# Nanobody mutations against a DUF2325 domain-containing protein

The target is a DUF2325 domain-containing protein from Bacillaceae, and the sequence used may be a single domain of it. The binder is a 124-residue nanobody (VHH). Numbering is sequential along each chain.

Target: MKTVLIVGGRRNKSFEKKGHEKQFRIMHHPAHVKQKKSKKYFESMIKQSDCIILYTDACSHQNMWDIRELSKSHQKPIVYPKGTGTSQALQLAREALEKKQIC

Starting nanobody: QVQLQESGGGLVQAGGSLRLSCAASGRTFGIAEMGWFRQAPGKEREFVAAIDLITDKTYDADSVKGRFAISRDNAKNTVYLQMNSLKPEDTAVYYCAAFGRRREGTLEIDFLYWGQGTQVTVSS

Co-folded model of the target and the binder:
């Protein structure tokens, strides 16, 4: 079972329900915590995840760069949904995980 | 495939100014944002400033707000960091970074490149 980390946005039941239907474990973190502690906490969560969904409009610019760096250093695929639709975001995560497996 | 070349570092007295430059070369297609980071001995690398190359929006860390300004050359993938009112606490190796995205199939993939760094030393 793959774990999907969602950064930014609002936690909602739709992510948990639709993630469960796609056999994803959902981890959600609001991206407004203090920078220094947030980077270490993000690193822990990113290590525990298989894919990251990042809502760039909903997180600080500093946290966005931290997550970009951590995604590359820990080799975790990251996707950037354009809208708020949970099904579309989870579809992007599935596609990113499938592409990583082929490679 | 992207090379980042920093320049403009050096030794300066507190209260002084420096201007850093970073030129991107190689396969620069898809670069969307460039920025500056710094790392002091024994500390983690920290964000300083960034500019979105599509919108020209700039972003600064709180620790440098009002003192540092990032800008770009519209004709090139070159960014500058103007550093004013320098403090000993600004002493660090300053790194340029470039972030971009390419389409691969149905997905966008991202890339992140770092420069070699340039030393900035602010004496009291």
């Amino acid at each position: 079972m793959k774990t999907v980390l969602i950064v930014g946005g609002r936690r909602n039941k739709s992510f948990e329900k639709k993630g469960h239907e796609k056999q994803f474990r959902i981890m959600h973190h609001p991206a407004h915590v203090k920078q220094k502690k947030s980077k270490k906490y993000f690193e822990s969560m990113i290590k525990q995840s298989d894919c990251i969904i990042l809502y760039t409009d909903a997180c600080s610019h500093q946290n966005m760069w931290d997550i970009r760096e951590l995604s590359k250093s820990h080799q975790k695929p990251i996707v950037y949904p354009k809208g708020t639709g949970t099904s579309q975001a989870l579809q992007l995560a599935r596609e990113a995980l499938e592409k990583k497996q082929i490679c | 495939q992207v090379q980042l070349q920093e320049s403009g570092g050096g030794l300066v007295q507190a209260g002084g100014s420096l201007r850093l430059s970073c030129a991107a070369s190689g396969r620069t297609f898809g670069i969307a944002e460039m920025g500056w980071f710094r790392q002091a001995p024994g500390k983690e690398r920290e964000f300083v400033a960034a500019i979105d190359l599509i919108t020209d929006k700039t972003y600064d860390a709180d620790s440098v707000k009002g003192r540092f300004a990032i800008s770009r050359d519209n004709a090139k993938n070159t960014v500058y960091l103007q550093m004013n009112s320098l403090k000993p606490e600004d002493t660090a190796v300053y790194y340029c970074a470039a972030f971009g995205r390419r389409r691969e199939g149905t997905l966008e993939i991202d890339f992140l490149y770092w420069g070699q760094g340039t030393q900035v030393t602010v004496s009291s």

The site is mostly helical, taking in target H61, Q62, W65, R68, E69, K72, E95, A96 and K99, along with loop residues I78 and Y80.

All structures and binding outcomes here are computed, and none is measured. Each mutant is built on and compared with the template, the best design so far.

## F99→D + D110→G

Carrying F99→D + D110→G, the binder is predicted to attach far less firmly. In the template's CDR3, F99 lies against target W65 and R68, while D110 hydrogen-bonds to target Y80 and, through backbone, to K72. The mutant has no reliable placement. Losing an aromatic surface and a polar anchor together is a plausible cause. The template stays.

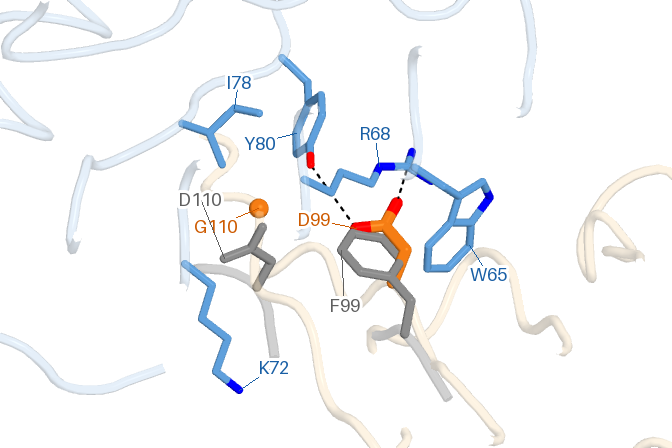
F99→D + D110→G near target W65, R68, K72, I78 and Y80, with old side chains gray, new ones orange and target residues blue. Throughout, dashed lines are the polar contacts of just the one model drawn; some don't hold up in repeat predictions, and the text doesn't count them.

## Y59→W

In the modelled complex, the Y59→W mutant binds about as favorably as the template. Either ring at this CDR2 position rests on target H61, though binder E33 stops packing against that histidine. The larger ring finds no new partner, and Y59 stays.

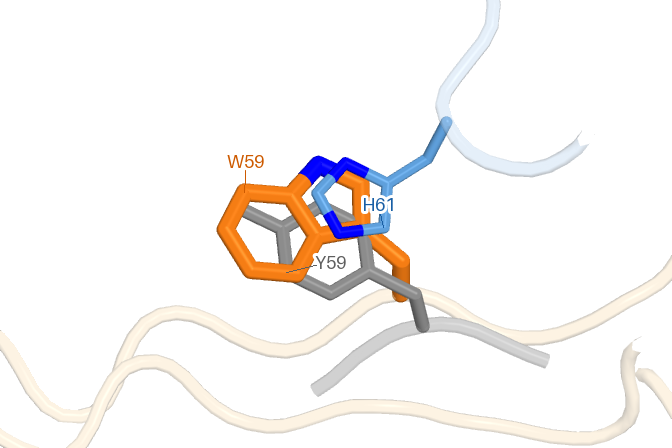
Y59→W beside target H61.

## L112→V

For L112→V, predicted binding deteriorates. CDR3 L112 touches target W65, E69 and K72, whereas valine touches W65 and R68. Binder F99 and W114 gain some packing, and E33 and F47 lose some. The shorter side chain probably covers this helix less well, and leucine stays.

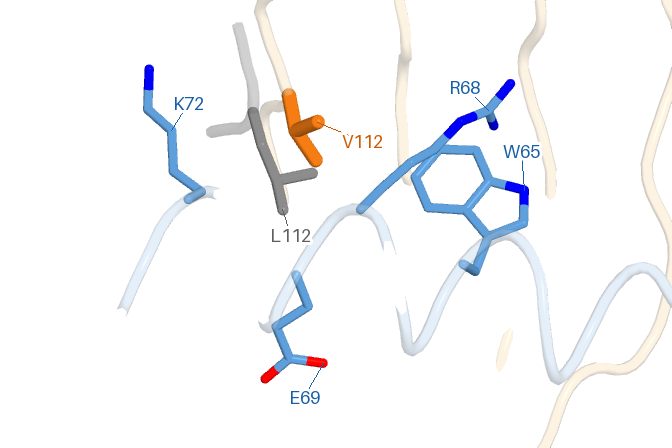
L112→V with target W65, R68, E69 and K72.

## Y59→R + L112→E

With Y59→R + L112→E, affinity is expected to fall sharply. Charges replace the ring on target H61 and the leucine on target W65, E69 and K72, and the complex cannot be modelled with confidence. Glutamate might be repelled by target E69, but either mutation could be responsible. Neither is kept.

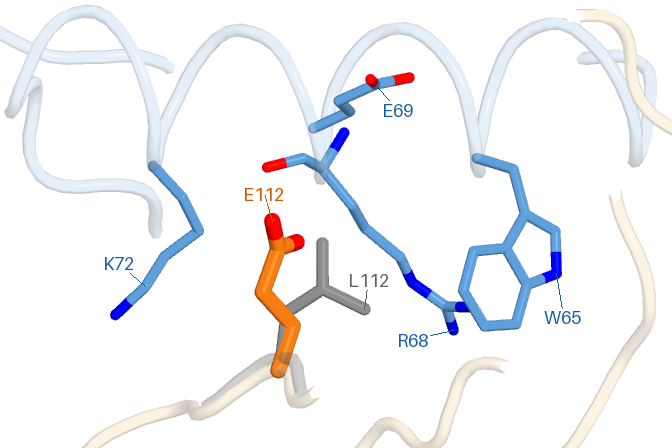
L112→E laid onto the template's pose, with target W65, R68, E69 and K72.

## E104→L

E104→L leaves an about equally good binder in the prediction. Neither side chain at this CDR3 position makes lasting contact with the target in these models, which probably explains the tie. Binder F99 picks up target Y80, but the template is unchanged.

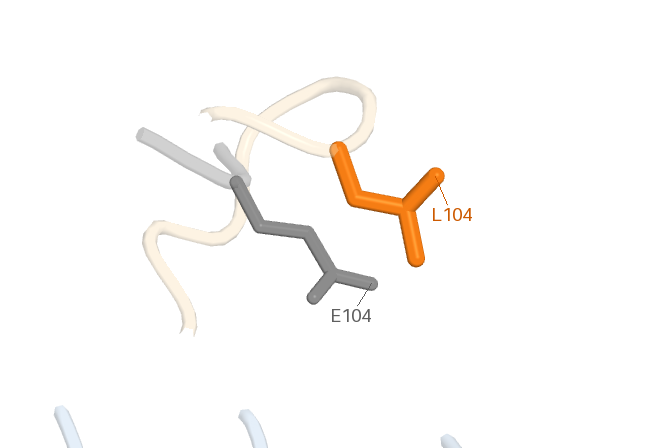
E104→L with the old binder laid onto the new pose, and no target residue close enough to draw.

## F99→W

Carrying F99→W, the binder is predicted to attach more firmly. Tryptophan keeps phenylalanine's contacts with target W65 and R68 and extends to Y80. Binder D110 also gains packing on Y80 and a salt bridge with target K72. The broad indole seems well suited to a patch of two aromatic rings and an arginine. This mutant becomes the template.

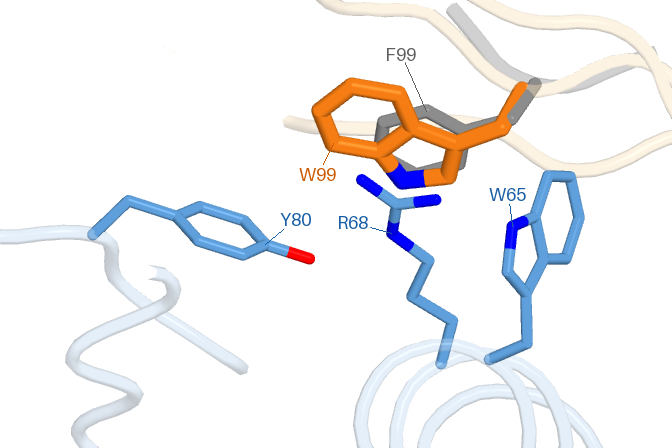
F99→W among target W65, R68 and Y80.

## D110→N + L112→F

The modelled D110→N + L112→F mutant binds less favorably than the template. Asparagine still lies against target Y80 and hydrogen-bonds to the backbone of target I78, but loses aspartate's bonds to K72 and Y80. F112 covers the same residues as leucine and adds a backbone hydrogen bond to K72. Binder R101, E104 and L107 each lose packing. The missing salt bridge may matter, though it is not tested alone. The template stays.

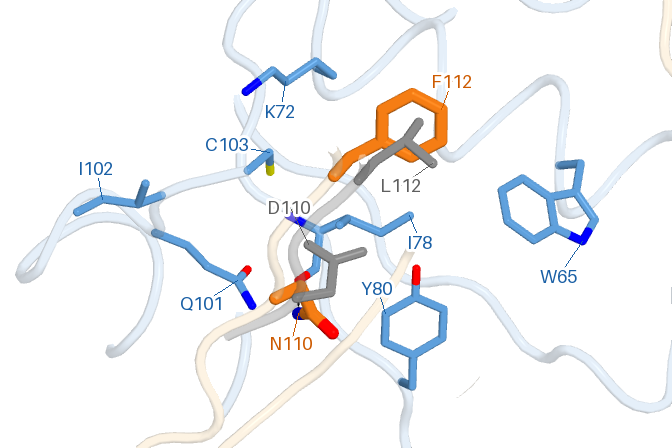
D110→N + L112→F with target W65, K72, I78, Y80 and Q101 to C103.

## E33→Y + Y59→Q

For E33→Y + Y59→Q, predicted binding deteriorates severely. CDR1 E33 normally hydrogen-bonds to target H61 and W65 and pairs with R68, while Y59 rests on H61. No dependable binding mode emerges for the mutant. Tyrosine cannot supply the salt bridge, and glutamine offers no ring, so both may contribute. Both are dropped.

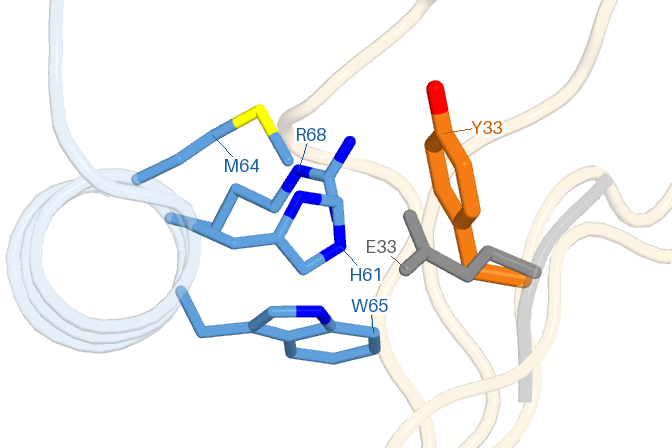
E33→Y laid onto the template's pose, with target H61, M64, W65 and R68.

## D56→G + W99→F

With D56→G + W99→F, affinity is expected to drop steeply. CDR2 position 56 has no lasting target contact either way, and F99 still meets target W65, R68 and Y80. Elsewhere, binder F47, E104 and L107 lose packing on target W65, K99 and E95 respectively. Undoing the tryptophan probably contributes, but the contacts do not fully explain so large a loss. The template stays.

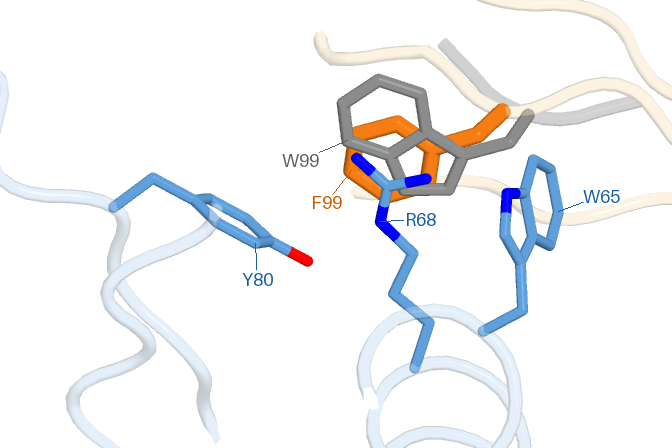
W99→F with target W65, R68 and Y80.

## W99→E + L112→N

W99→E + L112→N yields a much weaker predicted binder, with no reliable placement. Both original CDR3 side chains cover target W65 and R68, and smaller polar replacements presumably leave that surface poorly packed. Neither is kept.

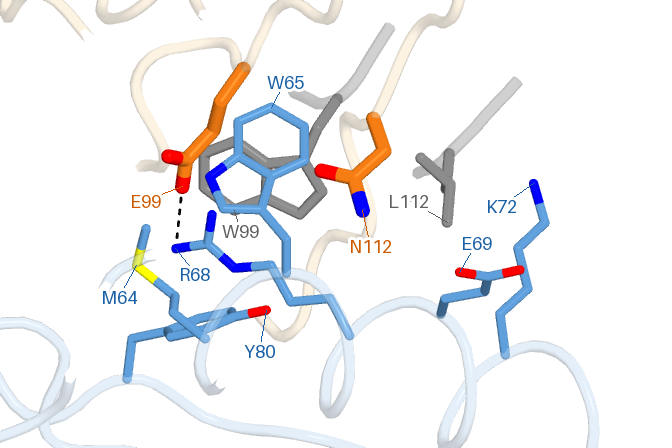
W99→E + L112→N with target M64, W65, R68, E69, K72 and Y80.

## R101→Q + E104→D

Carrying R101→Q + E104→D, the binder is expected to attach more firmly. CDR3 R101 lies against target Y80, which glutamine only grazes. In this template E104 packs and forms a salt bridge with target K99, and aspartate keeps both interactions, while binder L107 leaves K99. The contacts do not explain the gain, and neither mutation can take sole credit. Both enter the template.

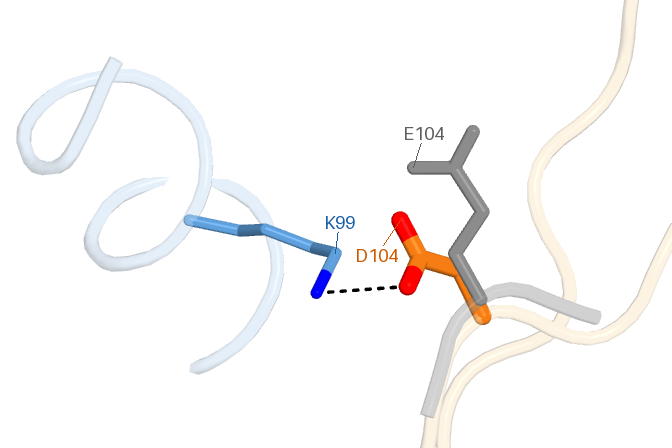
E104→D beside target K99.

## D56→G + Y59→P

In the modelled complex, the D56→G + Y59→P mutant binds more favorably than the template. Position 56 still makes no lasting contact, and proline takes over tyrosine's packing on target H61. Framework R45 and F47 gain backbone hydrogen bonds with target Q62, although R45 also approaches the like-charged target K39. Binder E33 loses H61, and L112 loses target K72. Glycine and proline may reshape CDR2 so that the framework sits better, but their effects are not separated. Both are carried forward.

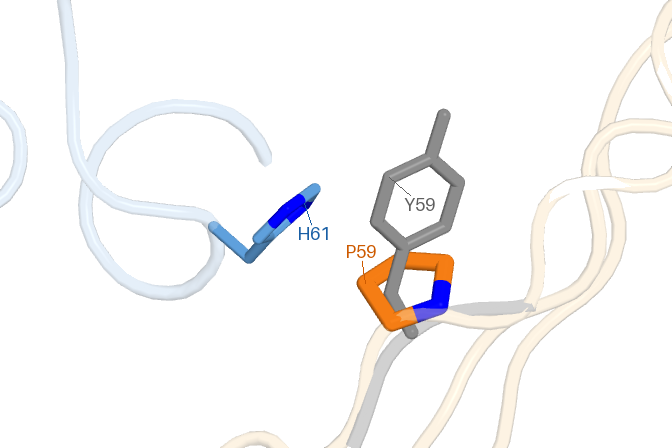
Y59→P beside target H61, with the old binder laid onto the new pose.

## L107→H + L112→Q

For L107→H + L112→Q, predicted binding deteriorates badly. CDR3 L107 rests on target E95 and A96, whereas histidine touches K99 instead, and binder D104 loses its hold on that lysine. Q112 keeps target W65 but gives up R68 and E69. New contacts from binder E33 and W114 apparently cannot make up for two lost nonpolar side chains. The template stays.

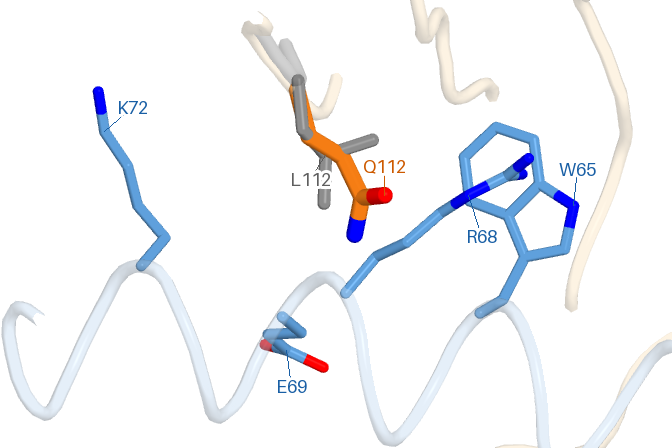
L112→Q with target W65, R68, E69 and K72.

## L107→G + F111→L

With L107→G + F111→L, affinity is expected to decrease greatly. Glycine loses the packing on target E95 and A96, and L111 lacks even phenylalanine's faint contact with target K72. The binder shifts: L112 reaches K72, but D110 loses its salt bridge there and D104 stops packing on target K99. The original residues may help hold CDR3 in shape, and both stay.

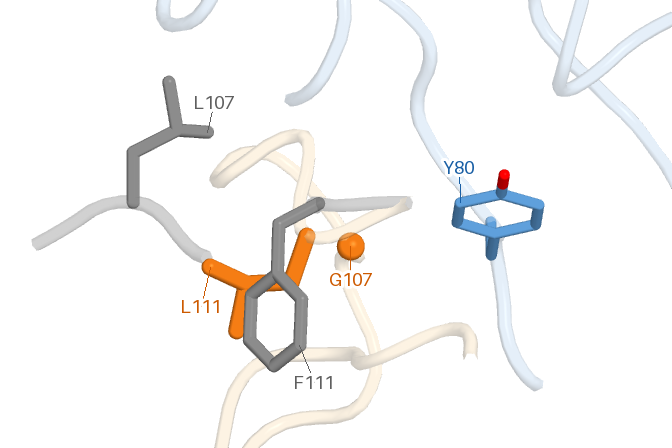
L107→G + F111→L near target Y80, with the old binder laid onto the new pose.

## W99→E + D104→E

W99→E + D104→E makes for a far weaker predicted binder, whose position on the target is uncertain. Gone is the indole that covers target W65, R68 and Y80 and now also hydrogen-bonds to Y80. Glutamate at 104 pairs with target K99 in an earlier template, so position 99 is the likelier cause. Neither is kept.

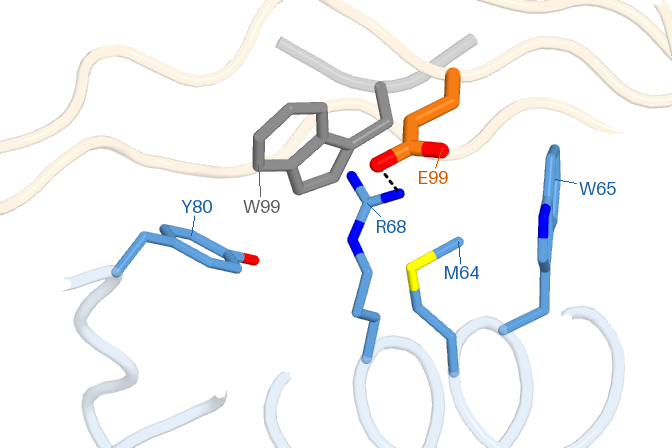
W99→E with target M64, W65, R68 and Y80.

## L107→I

Carrying L107→I, the binder is predicted to attach with about equal firmness. Isoleucine keeps target E95 and trades A96 for K99. A similarly sized aliphatic side chain seems to serve just as well, and the template retains leucine.

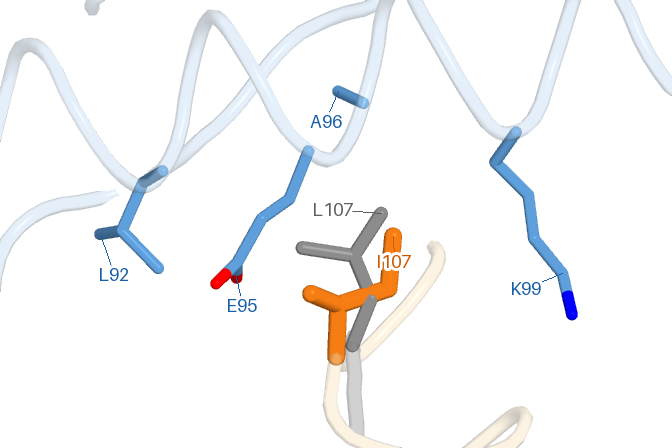
L107→I with target L92, E95, A96 and K99.

## D104→S + L107→W

The modelled D104→S + L107→W mutant binds less favorably than the template. Serine loses the salt bridge and only brushes target K99. Tryptophan leans on that lysine instead of target E95 and A96. Lost charge pairing, excess bulk or both could be responsible. The template stays.

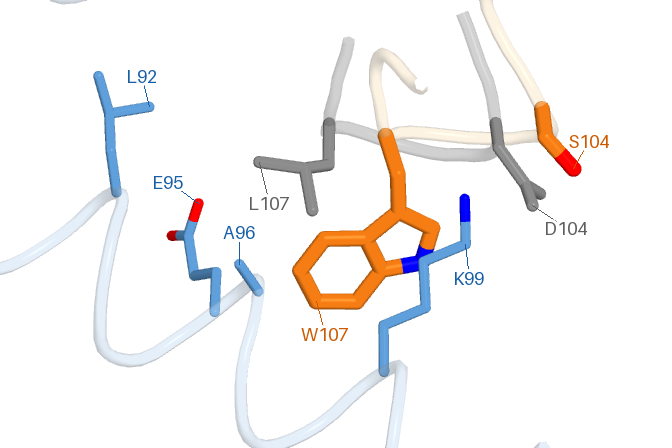
D104→S + L107→W with target L92, E95, A96 and K99.

## P59→Y + W99→D

For P59→Y + W99→D, predicted binding deteriorates sharply, and no trustworthy complex is found. The mutations remove proline from target H61 and the indole from target W65, R68 and Y80. Earlier templates accommodate Y59, whereas every mutant with an acid at 99 fares very poorly, so aspartate is the main suspect. Both are dropped.

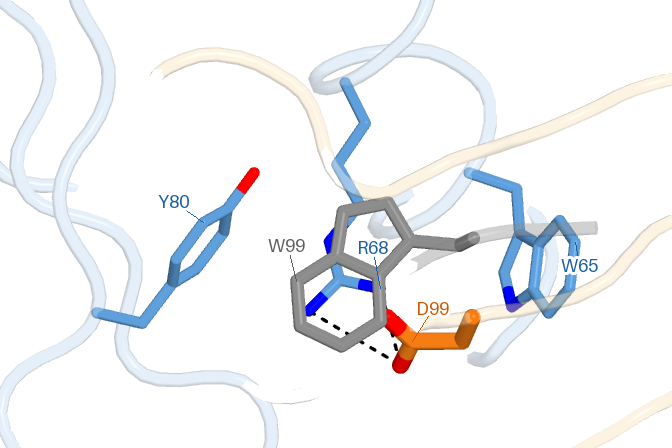
W99→D with target W65, R68 and Y80.

## What the target wants from a binder

The best design carries D56→G + Y59→P + F99→W + R101→Q + E104→D. It is predicted to bind far better than the starting nanobody, with a confidently modelled interface.

Final nanobody: QVQLQESGGGLVQAGGSLRLSCAASGRTFGIAEMGWFRQAPGKEREFVAAIDLITGKTPDADSVKGRFAISRDNAKNTVYLQMNSLKPEDTAVYYCAAWGQRRDGTLEIDFLYWGQGTQVTVSS

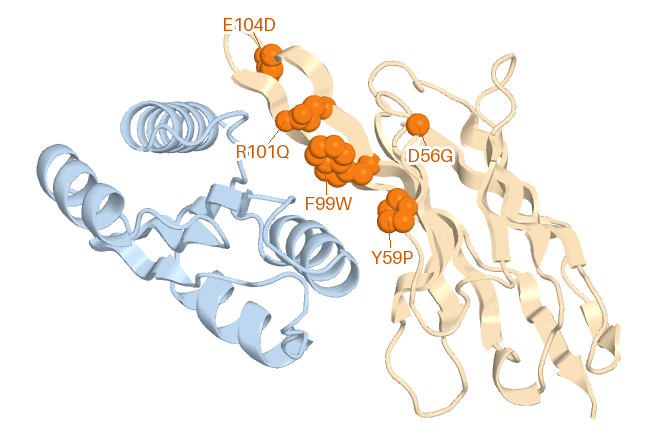
The final complex, with the target pale blue, the binder pale orange and side chains that differ from the start as orange spheres.

The predictions favor nonpolar cover around target W65, supplied by binder F37, A97, W99 and L112. Position 99 does best with tryptophan, which also reaches target R68 and Y80. Leucine is preferred at 112, and leucine or isoleucine suits 107 beside target E95.

Around this core, the models favor acids facing the target's positive residues: binder E33 with R68, D110 with K72 and D104 with K99, though support for each comes from paired mutations. Binder P59, introduced with G56, rests on target H61, while framework R45 and F47 engage target Q62.

The predictions argue against valine at 112. They also disfavor acids at 99, polar residues at 112, glycine or large rings at 107 and removal of the salt bridges, all seen only in double mutants. Even next to target R68, a negative charge appears to be no substitute for aromatic packing at binder position 99.